Interviewer: What is the target, and where does the binder sit?

Designer: It is a ubiquitin-like domain-containing protein from Adineta steineri, possibly just one domain of it. The binder, a nanobody, covers several strands and the neighbouring loops. All structures and binding effects here are computed predictions, not measurements.

Interviewer: The target sequence is: MIKVWFQRNQNIPTKTSINPDADIDDLKQKIFDTTDVEQYQTMYNGIILKPSAKIPQDTTDDMPIVFTKIDIVPPSGKPKKFN

The starting nanobody is: EVQLVESGGGVVQPGRSLRLSCAASGFTSDDGVDHWVRQAPGKGLEWIGNIYDPDNIYYNPSLKSLVTISRDDSTNTLYLQMNSLRAEDTAIYYCARVTFDPELGGLKVYWGKGTLVTVSS

This is the structural model for those sequences.
């Protein structure tokens, strides 16, 4: 088992334990209990991680895996930003 | 001058199929995640699905049997194939691309202007 720091949207980072062979999809299924889990985009260290990517093993509370639900609002002709 | 332009919408009879396209231009990288969403008249947005690469394509479970998402990287074009169309599939269909913006330190979402699909007998 490895310790993984993660953050949902703008919430405070938290940690969980997971199998070291797990991928991002496994992590999403562990921490989300909704049918909209695939609408969360995963970012780590400036890189968007696809669901089949290996979980980064060097996460900290200052450098967590960030999951952001993409709440795509009606278009205004300009990009919407997420933090 | 980043741009996403949807096309392929129109009036179609129930039970027919339709393929929508989303042409992307002006992006400096191909590492974005592409999404299809739709908005029926007077309703909120409904997420259809997304594509990271050919092995990472994900769908709204309620639509999974009716839609297929693909992307042609050589033409930078995203596709939505819709089958067995019903009146409730009448909506404006949008593509969106999610990228990382290093200046903002976060995700950035680019939108198309939408293409209208009307399913009517």
């Amino acid at each position: 088992m490895i310790k993984v720091w993660f953050q949902r949207n703008q919430n405070i980072p938290t940690k969980t334990s997971i199998n070291p062979d797990a991928d991002i999809d496994d992590l999403k299924q562990k921490i989300f209990d909704t049918t909209d889990v695939e609408q969360y985009q995963t970012m780590y260290n400036g890189i968007i991680l696809k669901p089949s990517a290996k979980i980064p093993q060097d996460t900290t509370d200052d450098m967590p895996i960030v999951f952001t639900k993409i709440d795509i609002v009606p278009p205004s002709g300009k990009p919407k930003k997420f933090n | 001058e980043v741009q996403l332009v949807e096309s392929g919408g129109g009036v179609v009879q129930p039970g027919r199929s339709l393929r929508l396209s989303c042409a992307a231009s002006g992006f400096t990288s191909d590492d974005g995640v592409d999404h299809w969403v739709r908005q029926a008249p007077g309703k909120g947005l409904e997420w259809i699905g997304n594509i990271y690469d050919p092995d990472n394509i994900y769908y709204n479970p309620s639509l999974k049997s009716l839609v297929t998402i693909s992307r042609d990287d050589s033409t930078n074009t995203l596709y939505l194939q819709m089958n067995s169309l019903r009146a409730e599939d009448t909506a404006i269909y949008y593509c969106a691309r999610v990228t990382f913006d290093p200046e903002l330190g976060g995700l950035k979402v680019y939108w198309g202007k939408g293409t209208l699909v009307t399913v009517s007998s």

Numbering is sequential along each chain. Mutations are always in the binder, and the residues they contact are the target's.

The first design has Y58S in CDR2 and G106T in CDR3. Tyr58 rests against target Glu38 and Pro51, while Gly106 grazes Met43. With only these differences, would binding remain the same?

Designer: Yes, it is predicted to stay about the same. Ser58 only brushes Glu38 and Thr106 makes no lasting contact, suggesting the ring is dispensable. The start remains the running best.

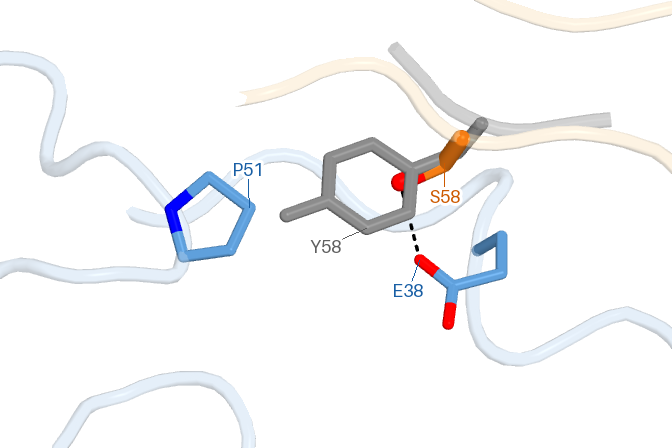
Y58S beside target Glu38 and Pro51, with the old side chain gray, the new one orange and target residues blue. Dashes in these pictures mark polar contacts in a single prediction; the description keeps to bonds found in a majority of the models.

Interviewer: CDR2's Tyr52 hydrogen-bonds to target Gln41 and lies against Lys50 and Pro51. In CDR3, Thr99 grazes Ile48, and Leu107 contacts Met43, Ile48 and Thr68. Do Y52V, T99H and L107Y make the binder stick better?

Designer: No, predicted binding is far worse, with no reliable pose. Losing one ring or crowding CDR3 with others could be responsible.

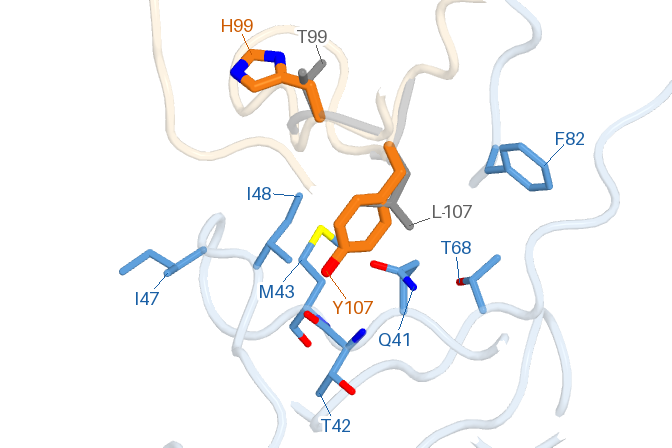
L107Y and T99H, laid onto the earlier pose, near target Met43, Ile48 and Thr68.

Interviewer: Gly32 in CDR1 has no stable contact. Does the G32H variant bind more tightly than the running best?

Designer: No, about as tightly in the prediction, so it is not kept. His32 brushes Ile48 and the pose shifts. Binder Asp31 and Tyr52 engage Ile48 while binder Asn56 and Leu107 lose contacts, perhaps an even trade.

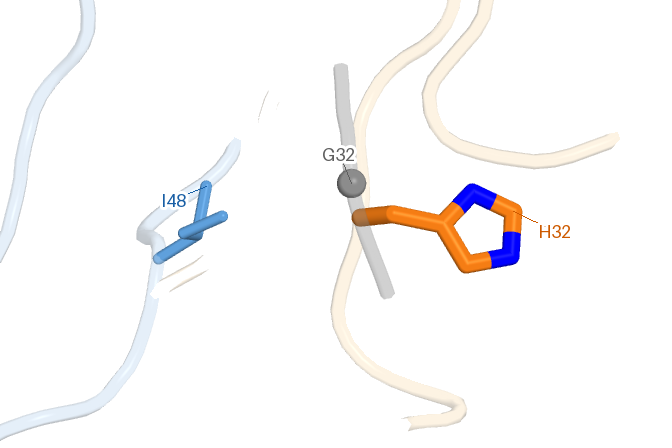
G32H beside target Ile48.

Interviewer: Rate Y52D with Y58R, replacing the tyrosines that between them contact target Glu38, Gln41, Lys50 and Pro51.

Designer: Very harmful, by prediction, and no dependable pose emerges. Since Tyr58 appears dispensable, the likelier cause is putting a small charged group in place of Tyr52's ring.

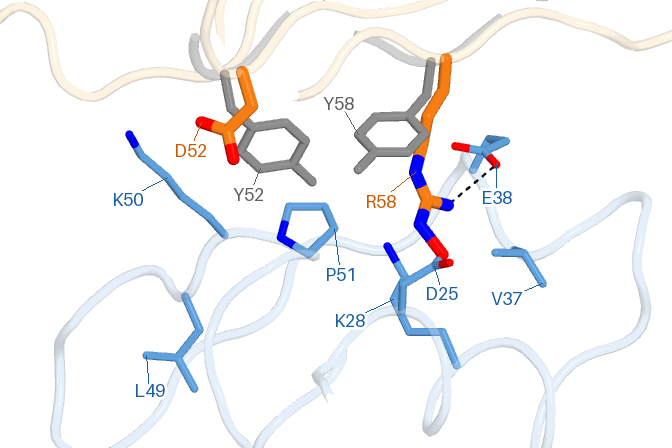
Y52D and Y58R near target Glu38, Lys50 and Pro51.

Interviewer: CDR1's Asp31 grazes target Ile48, and Tyr58 still meets Glu38 and Pro51. Do D31N and Y58S make a better or a worse binder?

Designer: A better one, as modelled, and the new running best. Asn31 leans on Ile48 and hydrogen-bonds to its backbone. Ser58 hydrogen-bonds to Glu38, and binder His35 to Gln41. Unlike aspartate, asparagine can donate a side-chain hydrogen bond, which may help, though neither mutation is tested alone.

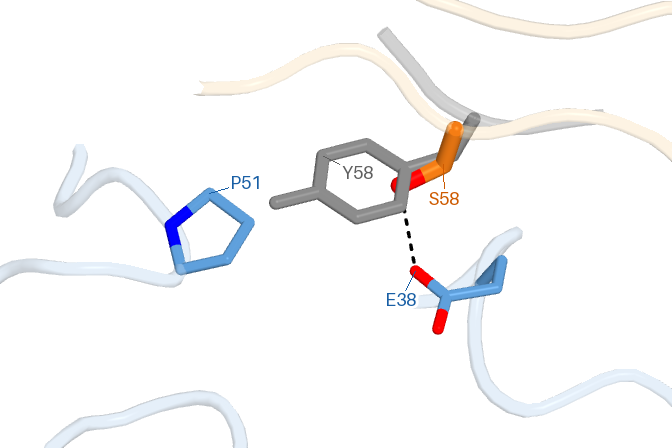
Y58S beside target Glu38 and Pro51.

Interviewer: Gly32 now skims target Ile48. If G32H were the only difference from the running best, would binding remain the same?

Designer: No, it is predicted to increase, and His32 is carried forward. It too only skims Ile48, so the contacts don't explain the gain. The same mutation can fare differently in a new background.

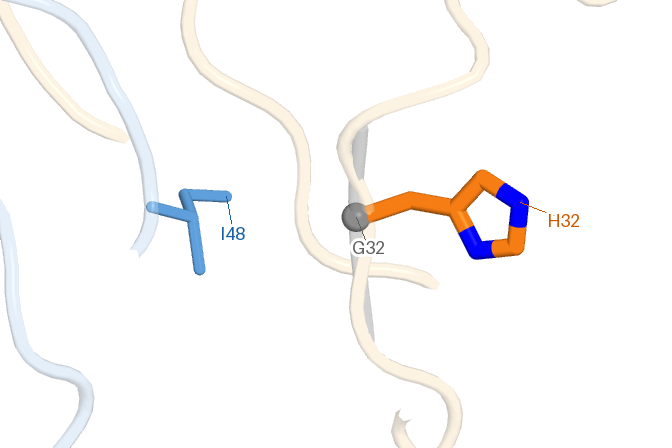
G32H next to target Ile48.

Interviewer: Asn31 hydrogen-bonds to target Ile48's backbone, and Ser58 to Glu38. Do N31G and S58D improve binding?

Designer: No, they worsen predicted binding. Both bonds vanish, leaving Gly31 faintly touching Ile48 and Asp58 faintly touching Pro51. Glycine has no side chain to offer, and Glu38 may repel aspartate.

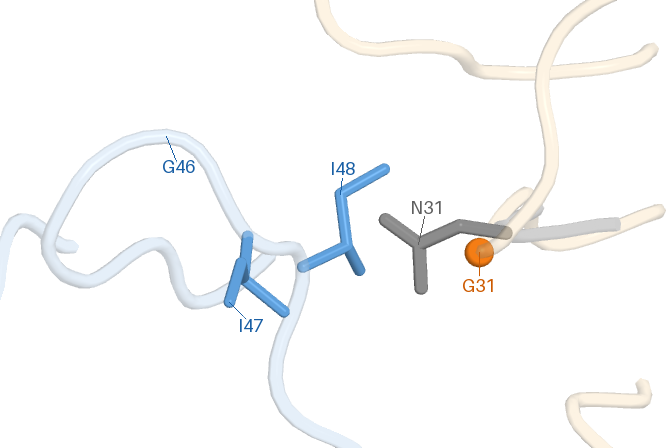
N31G near target Gly46, Ile47 and Ile48.

Interviewer: In CDR2, Asp53 forms a salt bridge with target Lys50, while Asn56 contacts Lys50 and Pro51 and hydrogen-bonds to Ser52's side chain and backbone. CDR3's Gly105 grazes Met43. Does a design with D53N, N56D and G105Y bind more tightly?

Designer: No, less tightly, as computed. The salt bridge and the bond to Ser52's backbone disappear. That probably outweighs Tyr105 settling against Met43 and binder Asn31 gaining a bond to Gly46's backbone.

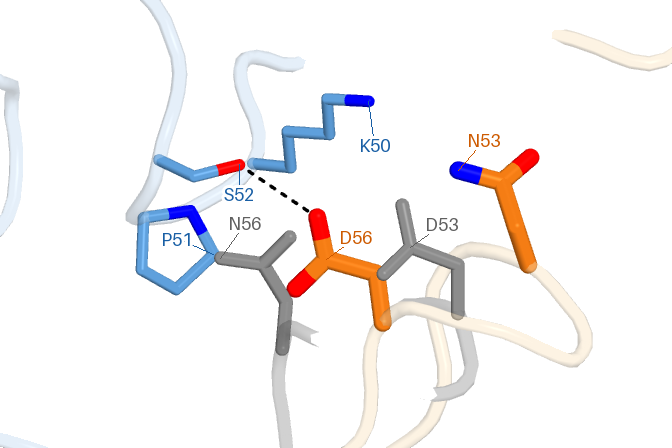
N56D and D53N beside target Lys50, Pro51 and Ser52.

Interviewer: Asn31 holds target Ile48, His32 brushes it, and Ser58 bonds to Glu38. Rate N31S, H32F and S58R together.

Designer: Predicted neutral, so they are not kept. Ser31 preserves the backbone bond, Phe32 brushes Ile48, and Arg58 meets Pro51 and forms a salt bridge with Asp25. Binder Trp47 loses Gln39. A small polar residue may suffice at position 31.

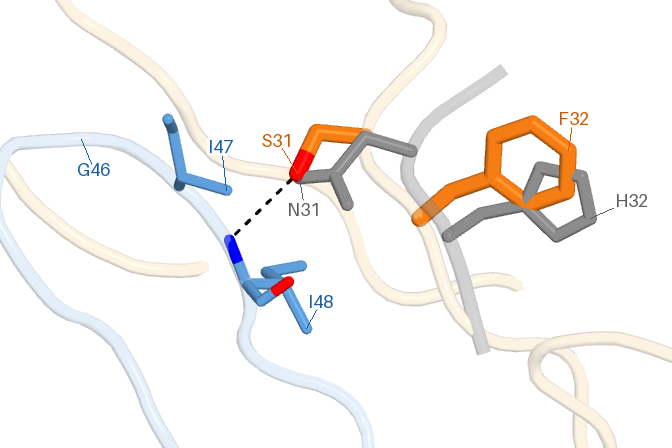
N31S and H32F near target Gly46, Ile47 and Ile48.

Interviewer: CDR3's Phe100 rests on target Met43 and Gly46, and Gly105 grazes Met43. Do F100V and G105R make a better or a worse binder?

Designer: Neither; predicted binding is comparable, and the running best stands. Val100 keeps those contacts and adds Ile47 and Ile48, while Arg105 hardly reaches Met43. This hydrophobic patch apparently doesn't require a ring.

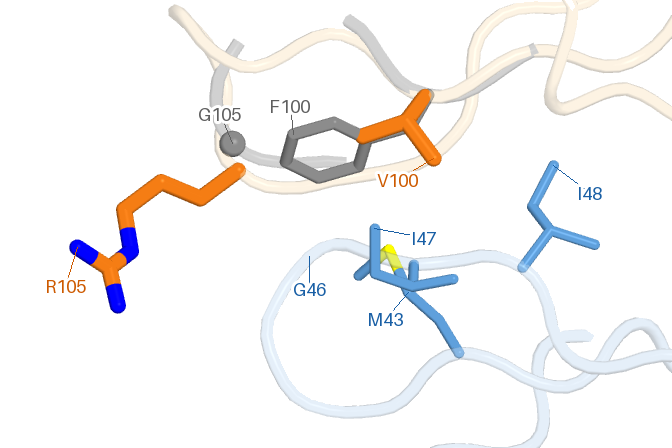
F100V and G105R near target Met43, Gly46 and Ile48.

Interviewer: Tyr52 bonds to target Gln41 and lies along Lys50 and Pro51. With Y52W alone, would binding remain the same?

Designer: No, it is expected to decrease. Trp52 spreads across Ile48, Leu49, Lys50 and Pro51 but loses the Gln41 bond. The bulkier ring may fit less well despite touching more.

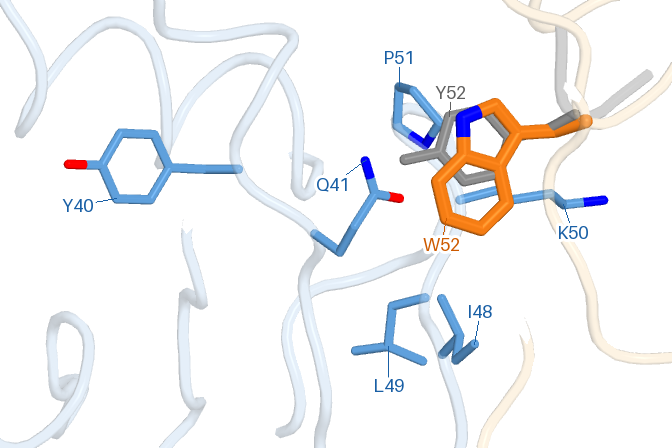
Y52W among target Gln41, Ile48, Lys50 and Pro51.

Interviewer: Asn31 and CDR2's Asn50 bond to the backbones of target Ile48 and Glu38 respectively, and Phe100 covers Met43 and Gly46. Do N31Y, N50Y and F100L help the binder stick?

Designer: No, modelled binding worsens. Tyr31 moves to Ile47, Tyr50 bonds to Glu38's side chain, and Leu100 keeps only Met43. Losing both backbone bonds may be the cost, although framework contacts also change.

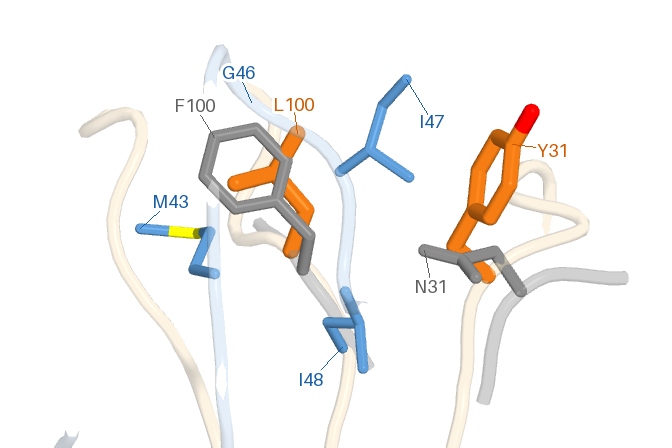
F100L and N31Y near target Met43, Ile47 and Ile48.

Interviewer: Ser58 hydrogen-bonds to target Glu38. Does the S58T variant bind more tightly?

Designer: No, about as tightly by prediction, so serine stays. Thr58 touches Glu38 without the hydrogen bond, suggesting that bond contributes little.

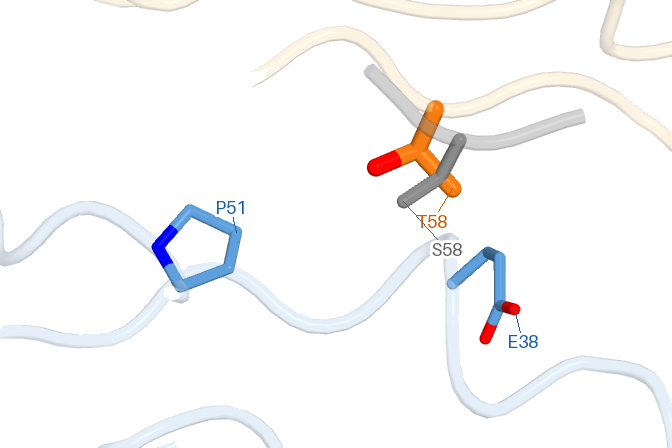
S58T beside target Glu38 and Pro51.

Interviewer: Asn31 bonds to target Ile48 and Asn56 to Ser52, while CDR3's Val98 lightly touches Gln41, Ile48 and Ile70. Rate N31Y, N56T and V98W.

Designer: Severely harmful, in the prediction, with no trustworthy pose to inspect. Replacing both asparagines may break their bonds, and tryptophan may crowd the interface, but the effects can't be separated.

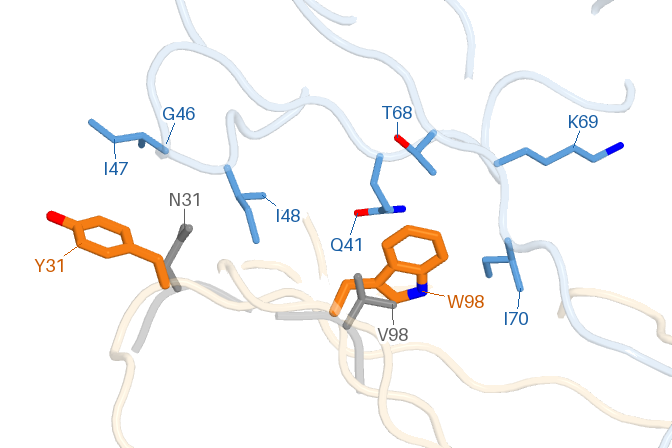
V98W and N31Y near target Gln41, Ile48 and Ile70.

Interviewer: In CDR3, Thr99 grazes target Ile48, Lys108 has no consistent partner, and Val109 grazes Asp71. Do T99L, K108S and V109T make a better or a worse binder?

Designer: A better one, as predicted, and it becomes the running best. Leu99 just reaches Ile48, Thr109 just reaches Lys80, and Ser108 stays unpartnered. The pose shifts, with binder Val98 settling against Gln41 and binder Tyr52 losing its bond there. These contacts don't readily explain the gain, which may come from the loop's shape.

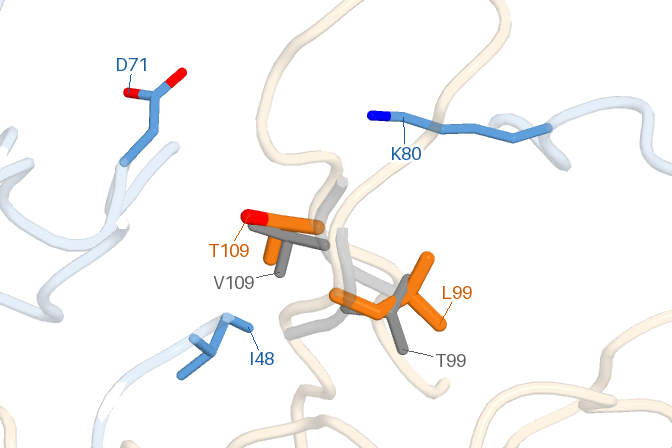
V109T and T99L near target Ile48, Asp71 and Lys80.

Interviewer: Also in CDR3, Leu107 lies on target Met43 and Ile48, Thr109 skims Lys80, and Tyr110 rests against that lysine. With L107H, T109N and Y110D, would binding remain the same?

Designer: No, it is predicted to fall sharply. His107 trades Ile48 for Thr68 and Asp110 has no lasting contact, though Asn109 bonds to Asp71's backbone. Lost hydrophobic packing is a plausible cause.

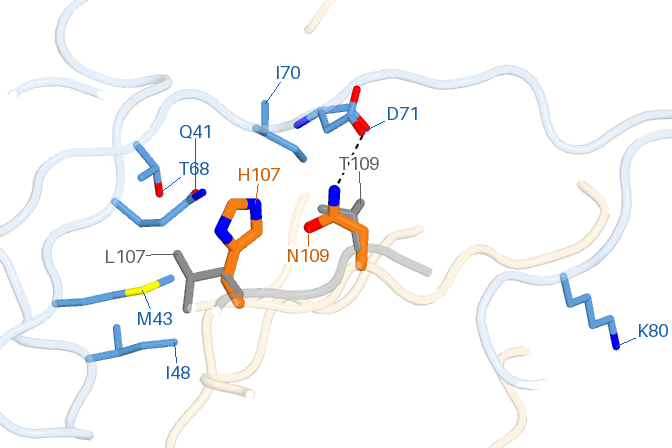
L107H and T109N near target Met43, Ile48, Thr68 and Asp71.

Interviewer: Asn56 contacts target Lys50 and Pro51 and hydrogen-bonds to Ser52. Does N56Y make the binder stick better?

Designer: No, it makes predicted binding far worse. Tyr56 lies against Pro51 and Ser52 but loses the hydrogen bonds and the Lys50 contact. This single mutation suggests that the target loop suits a compact amide.

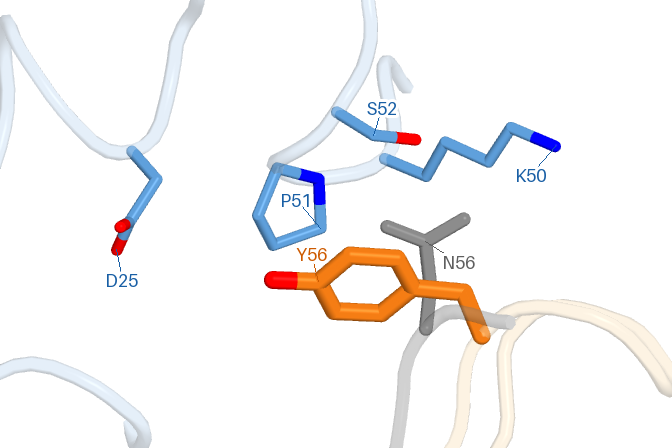
N56Y beside target Lys50, Pro51 and Ser52.

Interviewer: Which design is best overall?

Designer: The one carrying D31N, G32H, Y58S, T99L, K108S and V109T. It is predicted to bind far better than the start, with a confidently modelled interface. Its sequence is: EVQLVESGGGVVQPGRSLRLSCAASGFTSDNHVDHWVRQAPGKGLEWIGNIYDPDNISYNPSLKSLVTISRDDSTNTLYLQMNSLRAEDTAIYYCARVLFDPELGGLSTYWGKGTLVTVSS

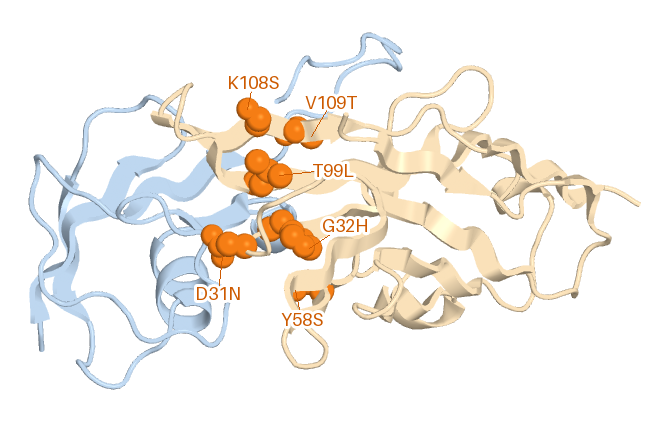
The final complex, with the target pale blue, the binder pale orange and side chains differing from the start as orange spheres.

Interviewer: What does this target want from a binder?

Designer: The predictions favor Tyr52, Asp53 and Asn56 on the binder, offering a ring, a negative charge and a small amide to the target loop from Lys50 to Ser52. Single mutations support Tyr52 and Asn56, while the evidence for Asp53 comes from a combined change.

They also favor a small polar residue at binder position 31 for target Ile48's backbone, hydrophobic side chains at 100 and 107 over Met43, and probably Tyr110 against Lys80. Binder His32 helps once Asn31 and Ser58 are present, and Leu99, Ser108 and Thr109 help as a group. Position 58 looks tolerant. Framework Leu45, Trp47, Tyr94 and Trp111 supply packing, though their importance is untested.

The predictions disfavor bulkier residues at binder positions 52 and 56, along with combinations that give up hydrogen bonds to the target's backbone or turn CDR3's packing residues polar.